# Reading the interface between a minibinder and an Ig-like domain

The target is an Ig-like domain-containing protein from Actinomycetes, and the sequence here may represent a single domain of it.

Target sequence: MPGNLVTQSSTVTCTHQGQAKPASASPRVTAGGQGVILLPTPYTVSGCSYPPQSGGPDATAQWSSGTTRVTSMQQPLAIQGGSGSCLPTGVPLTCTVTQTRVSAT

Starting minibinder, 73 residues long: SRFTLTFHDKDGEVLKLRFALDKNGKARIVAVYDKNGKPKKLSKKQRKEVEDFQKEQDELYGDLHPAPNAPDD

A model of the two together, with the target as the first chain:
Amino acid sequence: MPGNLVTQSSTVTCTHQGQAKPASASPRVTAGGQGVILLPTPYTVSGCSYPPQSGGPDATAQWSSGTTRVTSMQQPLAIQGGSGSCLPTGVPLTCTVTQTRVSAT
Amino acid sequence: SRFTLTFHDKDGEVLKLRFALDKNGKARIVAVYDKNGKPKKLSKKQRKEVEDFQKEQDELYGDLHPAPNAPDD
Repeated sequence: MPGNLVTQSSTVTCTHQGQAKPASASPRVTAGGQGVILLPTPYTVSGCSYPPQSGGPDATAQWSSGTTRVTSMQQPLAIQGGSGSCLPTGVPLTCTVTQTRVSAT
Repeated sequence: SRFTLTFHDKDGEVLKLRFALDKNGKARIVAVYDKNGKPKKLSKKQRKEVEDFQKEQDELYGDLHPAPNAPDD
């Protein structure tokens, strides 16, 4: 499945409106002038509205699928529409806005 | 050992960029195709956009490689 590459500047959220920020971005590959995200990069989520009695708030996240045809540093690249999840609730990690210049499979 | 990236120019036109690794292991554009997989001649504007993209990766020691066990694109 092709998808636009997720970058450091992309808007990435949990389904509870938490904002997810990656711990790092690739120092070697860019799209739209911003470093791309390698699949194992940890995300920190802040602003999640899910209360503790419902299993929240979400605090961390990670992509679980990305590109299948191309890698950097032997890792897949995160793509918009790839699978990811947030902890502790287990809800999907979603990239809602990213650059539109470069997509990959 | 080849892979393809899909690049959208500033006018929104799809350019499929086929890369191959050179002898130093660096990914280089070896062909360009349109959205339907047909060979594409780039306009002057498109050529500049693609060259700028390649230059950007080169300045950061670009490290794009085909995934292991993926078929050639």

The site is built from target loops, mainly the stretches S26 to G33, T68 to M73 and T100 to A104. The binder lays its first strand alongside the last of these, sets a helix against target R28 and T30, and runs its C-terminal loop past target R69 to M73. All structures and binding outcomes here are computed, and none has been checked by experiment.

Each candidate is made from, and compared with, the parent sequence, meaning the best design up to that point.

## 1. T6->D

Binder T6, on the first strand, pairs its backbone with target S103 and rests against that residue. Aspartate is predicted to weaken binding, so threonine stays. The candidate has no reliable pose to inspect, but aspartate's poor fit to strand geometry may unsettle the pairing.

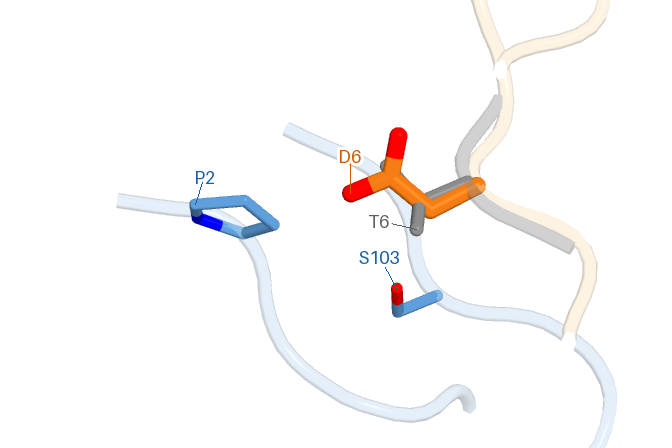
T6->D near target P2 and S103, with the old side chain in gray, the new one in orange and target residues in blue. Here and below, any dashes link polar atoms that lie close in one sampled model; the text counts only contacts that most of the models share.

## 2. L60->R

On the binder helix, L60 lies against target R28 and T30. With arginine the modelled interaction gets stronger, and R60 enters the parent sequence. It keeps both contacts and adds a hydrogen bond to the backbone of target S26. Its long stem probably stands in for leucine while its polar tip suits this edge of the site.

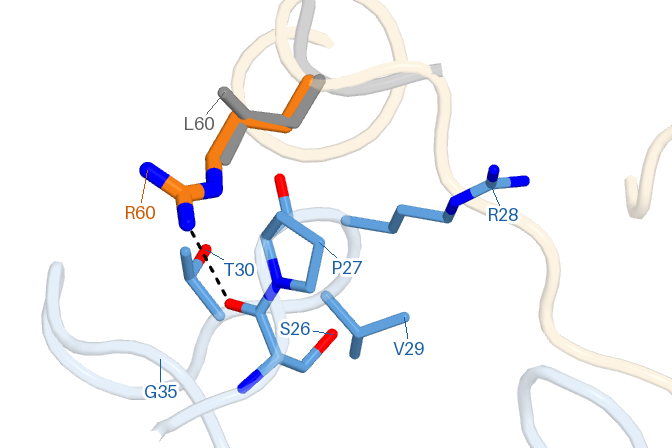
L60->R beside target S26, R28 and T30.

## 3. L64->F

L64, in the binder loop, touches target V29 and V70. The phenylalanine candidate scores above the parent sequence and takes its place. The ring holds both valines and also reaches target L5 and L77, although the binder's own L5 loses contact with target A104. Fuller coverage of a hydrophobic patch is the likely gain.

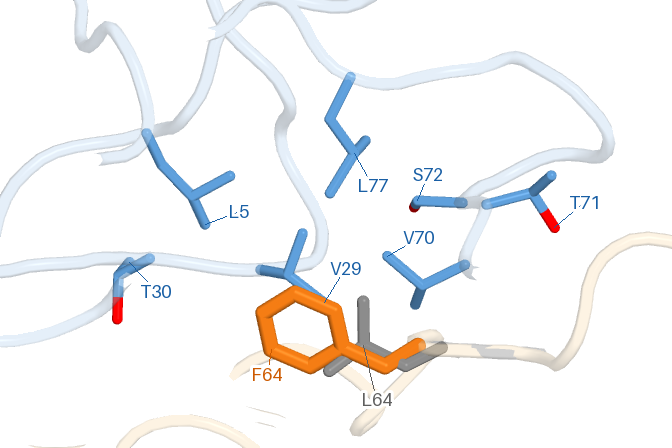
L64->F among target L5, V29, V70 and L77.

## 4. Q57->N

From the helix, binder Q57 hydrogen-bonds to both the backbone and the side chain of target T30. The modelled interface deteriorates sharply with asparagine, and Q57 is kept. Only the bond to the target backbone survives, which suggests that the same amide on a shorter arm cannot reach both partners.

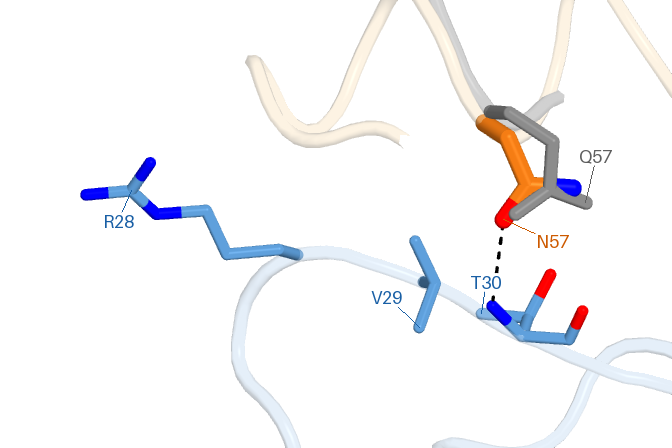
Q57->N with target R28, V29 and T30.

## 5. F3->M

Near the start of the binder strand, F3 leans on target V70. Methionine is predicted to be severely damaging and is dropped. No dependable bound arrangement emerges. Perhaps a flexible chain cannot match the rigid ring, either against the valine or in supporting the binder's fold.

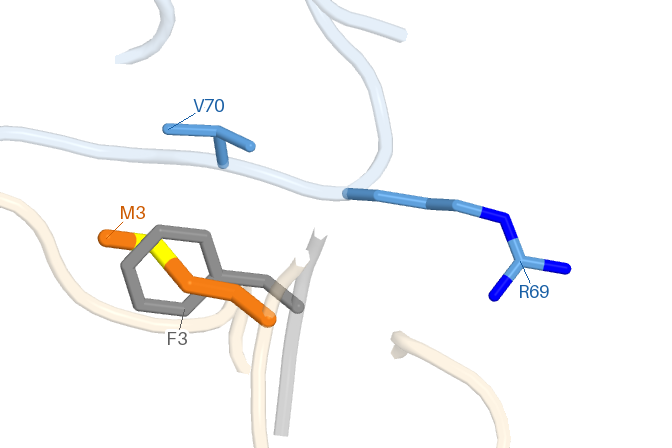
F3->M next to target R69 and V70.

## 6. F64->R

Binder F64 covers the patch formed by target L5, V29, V70 and L77. The arginine candidate scores far below the parent sequence, which retains F64. The binder can no longer be placed with confidence, plausibly because these nonpolar side chains offer nothing to compensate for burying a charge.

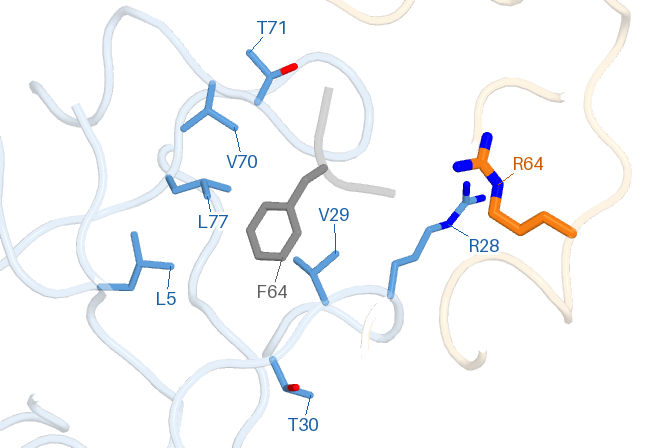
F64->R, overlaid on the parent sequence's pose, amid target L5, V29, V70 and L77.

## 7. H65->N

In the binder loop, H65 uses its backbone to hydrogen-bond with target T71. Asparagine is predicted to be tolerated, without a gain, so the parent sequence stands. The bonds to T71 persist, as one might expect of main-chain contacts. Binder R60 loses its bond to target S26 at no evident cost, hinting that this bond is dispensable.

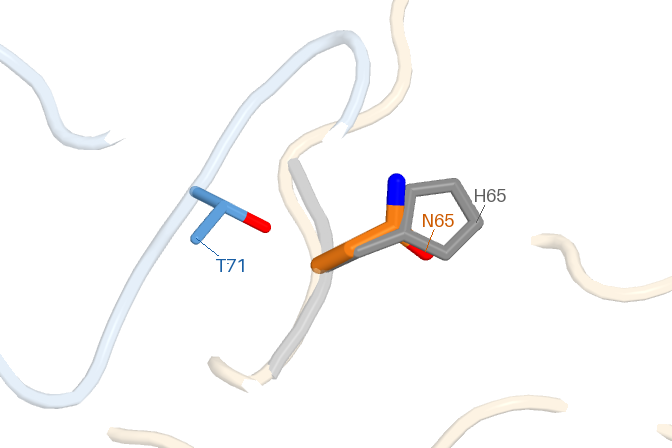
H65->N alongside target T71.

## 8. R60->D

Binder R60 lies over target R28 and T30 and bonds to the backbone of target S26. The modelled interaction gets weaker with aspartate, and arginine remains. D60 only grazes target R28, although binder D58 picks up backbone pairing and packing with that residue. An acid might look attractive near R28, but the leucine, arginine and aspartate series suggests that reach and packing matter more here than opposite charge.

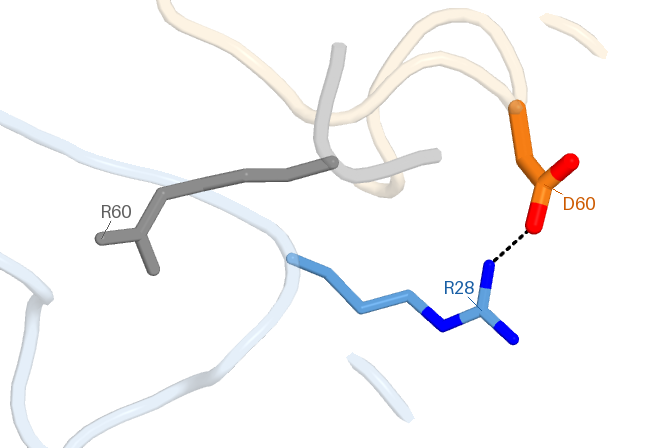
R60->D near target R28, with the earlier binder superposed on the new pose.

## 9. E56->W

In the current parent sequence, helix residue E56 touches and hydrogen-bonds to target T30, and also bonds to the backbone of target G33. Tryptophan is predicted to weaken binding greatly and is discarded.

The indole rests on T30 and G33 but bonds to neither. Binder Q57 gains contact with target V29, while binder R60 loses its bond to target S26, and binder D63 gives up packing with target R28 and its bond to target M73. The bulky ring seems both to remove polar contacts and to disturb its neighbours.

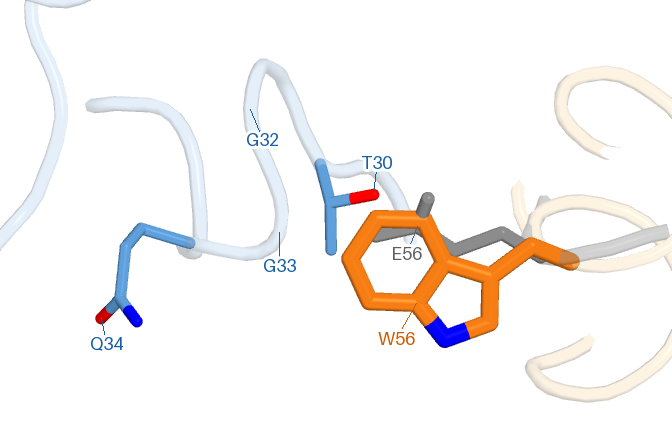
E56->W beside target T30, G32, G33 and Q34.

## 10. H65->Q

Binder H65 is still held to target T71 through its main chain. Glutamine is predicted to be advantageous, and Q65 is carried forward. The bonds to T71 are unchanged, so the contacts do not explain why glutamine helps when asparagine does not.

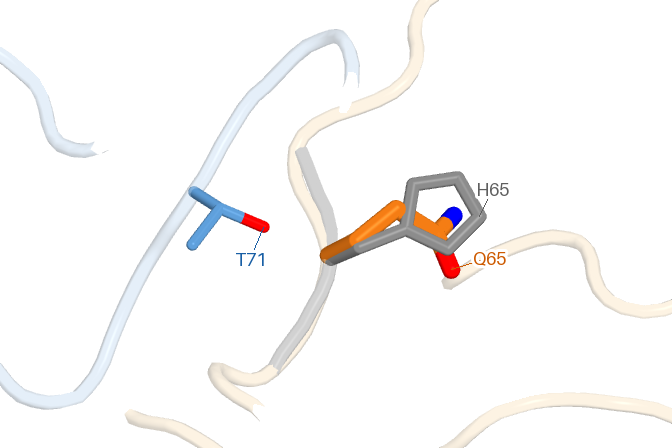
H65->Q with target T71.

## 11. L5->A

At this stage binder L5, on the strand, sits against target V70. With alanine the modelled interaction gets much weaker, so leucine is retained. A5 loses the valine and merely brushes target S103. A methyl group probably leaves a gap where the larger side chain supplies hydrophobic packing.

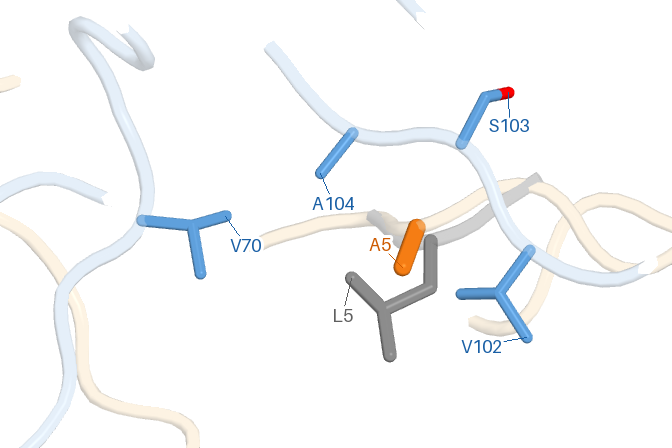
Binder L5->A near target V70, S103 and A104.

## 12. F53->W

F53 projects from the binder helix onto target V102. The modelled interface improves with tryptophan, and W53 joins the parent sequence. It stays on V102 and adds a hydrogen bond to the backbone of target T30. Elsewhere, binder L5 and E56 regain packing with target A104 and T30 respectively, while binder R60 lets go of target S26. The likely advantage is that an indole offers an NH donor as well as an aromatic face.

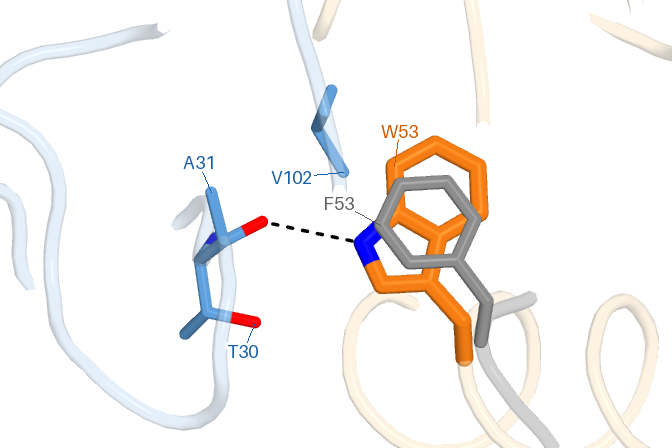
F53->W with target T30, A31 and V102.

## 13. P71->Q

Close to the binder's C terminus, P71 rests on target R69. The glutamine candidate scores about level with the parent sequence and is not adopted. Q71 bonds to R69 through its own backbone, while packing from this position and from binder A70 disappears. The gain and losses may roughly cancel.

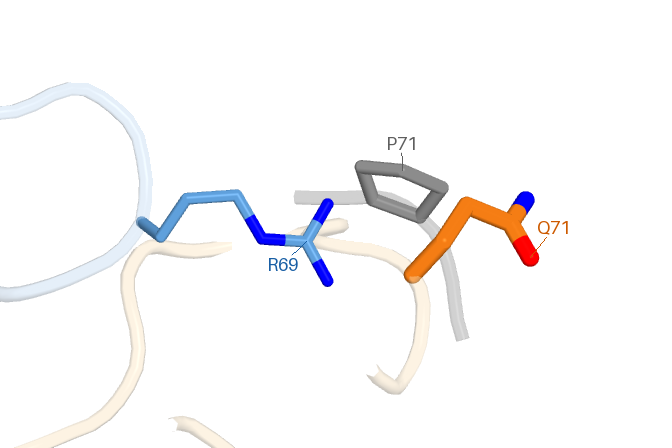
P71->Q beside target R69.

## 14. L5->Q

Binder L5 now spans target V70 and A104. Glutamine is predicted to be highly damaging, and L5 stays. There is no trustworthy pose for this candidate. Taken with the alanine result, it suggests that the position needs both bulk and nonpolar character.

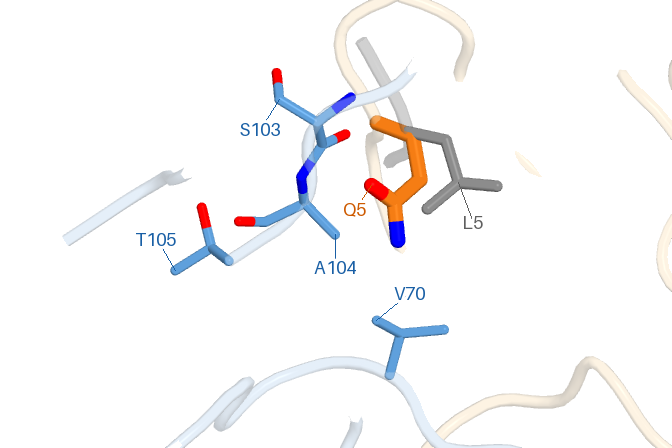
Binder L5->Q, placed on the parent sequence's pose, near target V70, S103 and A104.

## 15. H8->Q

On the strand, binder H8 bonds to the backbone of target T100, lies against target R101 and holds that arginine through main-chain hydrogen bonds. Predicted binding is essentially unchanged with glutamine, so histidine is kept. Q8 preserves the bonds to R101 and still finds a bond to T100, while binder F7 takes over the packing with R101. Intact backbone pairing may be what makes the replacement acceptable.

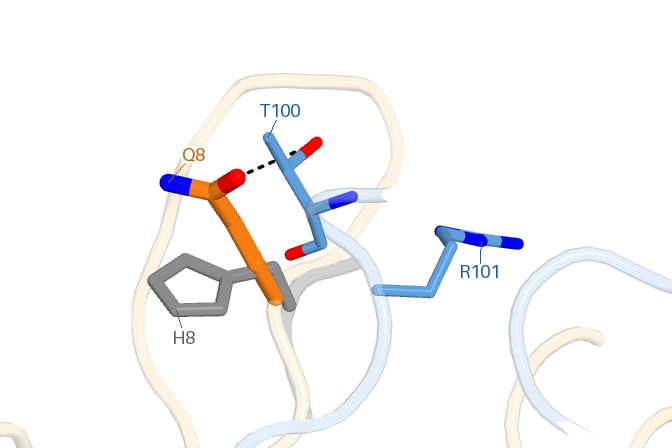
H8->Q alongside target T100 and R101.

## 16. P71->I

Binder P71 has target R69 as its packing partner. Isoleucine is predicted to be tolerated but brings no advantage, leaving the parent sequence as it is. I71 trades the packing for a backbone hydrogen bond to R69. Binder Q57 and R60 gain contacts with target V29 and P27 respectively, whereas binder E56 loses packing with target T30, and binder D63 loses its packing and salt bridge with target R28. As with glutamine, the side chain here appears to matter little.

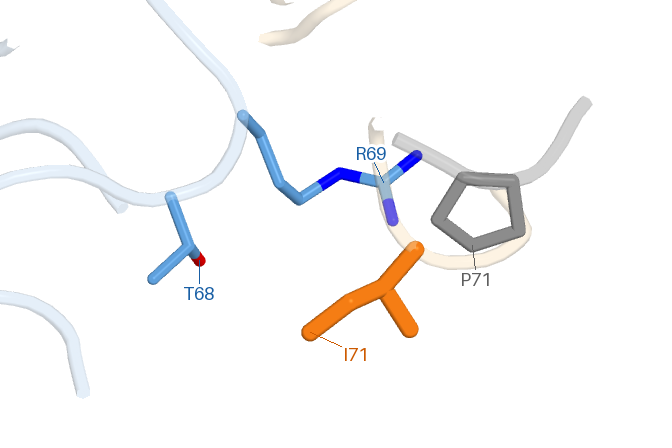
P71->I near target T68 and R69.

## What this target wants from a binder

The best design carries L60->R + L64->F + H65->Q + F53->W. It scores far above the starting design, and its interface is predicted with confidence.

Final sequence: SRFTLTFHDKDGEVLKLRFALDKNGKARIVAVYDKNGKPKKLSKKQRKEVEDWQKEQDERYGDFQPAPNAPDD

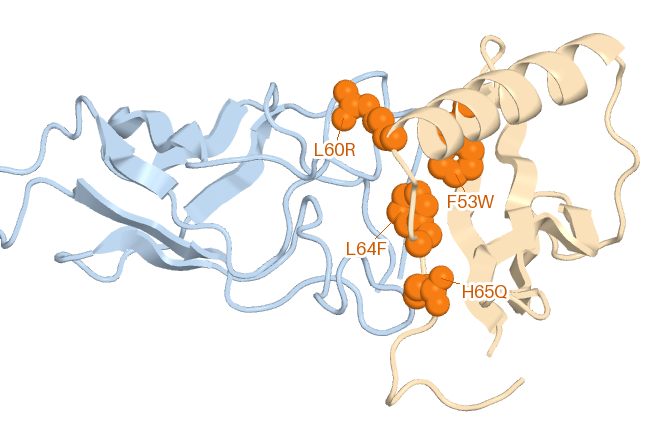
The final complex, with the target in pale blue, the binder in pale orange and the side chains that differ from the start as orange spheres.

The predictions favor substantial hydrophobic side chains around target V70: phenylalanine at binder position 3, leucine at 5 and phenylalanine at 64, where the ring extends across target L5, V29 and L77.

Around target T30 they favor well-placed hydrogen bonds from the binder helix, supplied by E56, Q57 and W53, which also covers target V102. Binder position 60 does best with arginine, long enough to lie along target R28 and T30.

Backbone pairing ties binder positions 6, 8 and 65 to target S103, R101 and T71. Threonine is preferred to aspartate at 6, histidine and glutamine serve about equally at 8, and glutamine leads at 65 for reasons the contacts leave open. Binder position 71 accepts proline, glutamine or isoleucine.

The binder changes that the predictions argue against most are a charge at 64, a small or polar residue at 5, methionine at 3, a shortened amide at 57 and a bulky aromatic at 56. Aspartate at 6 or 60 carries a smaller but clear predicted cost.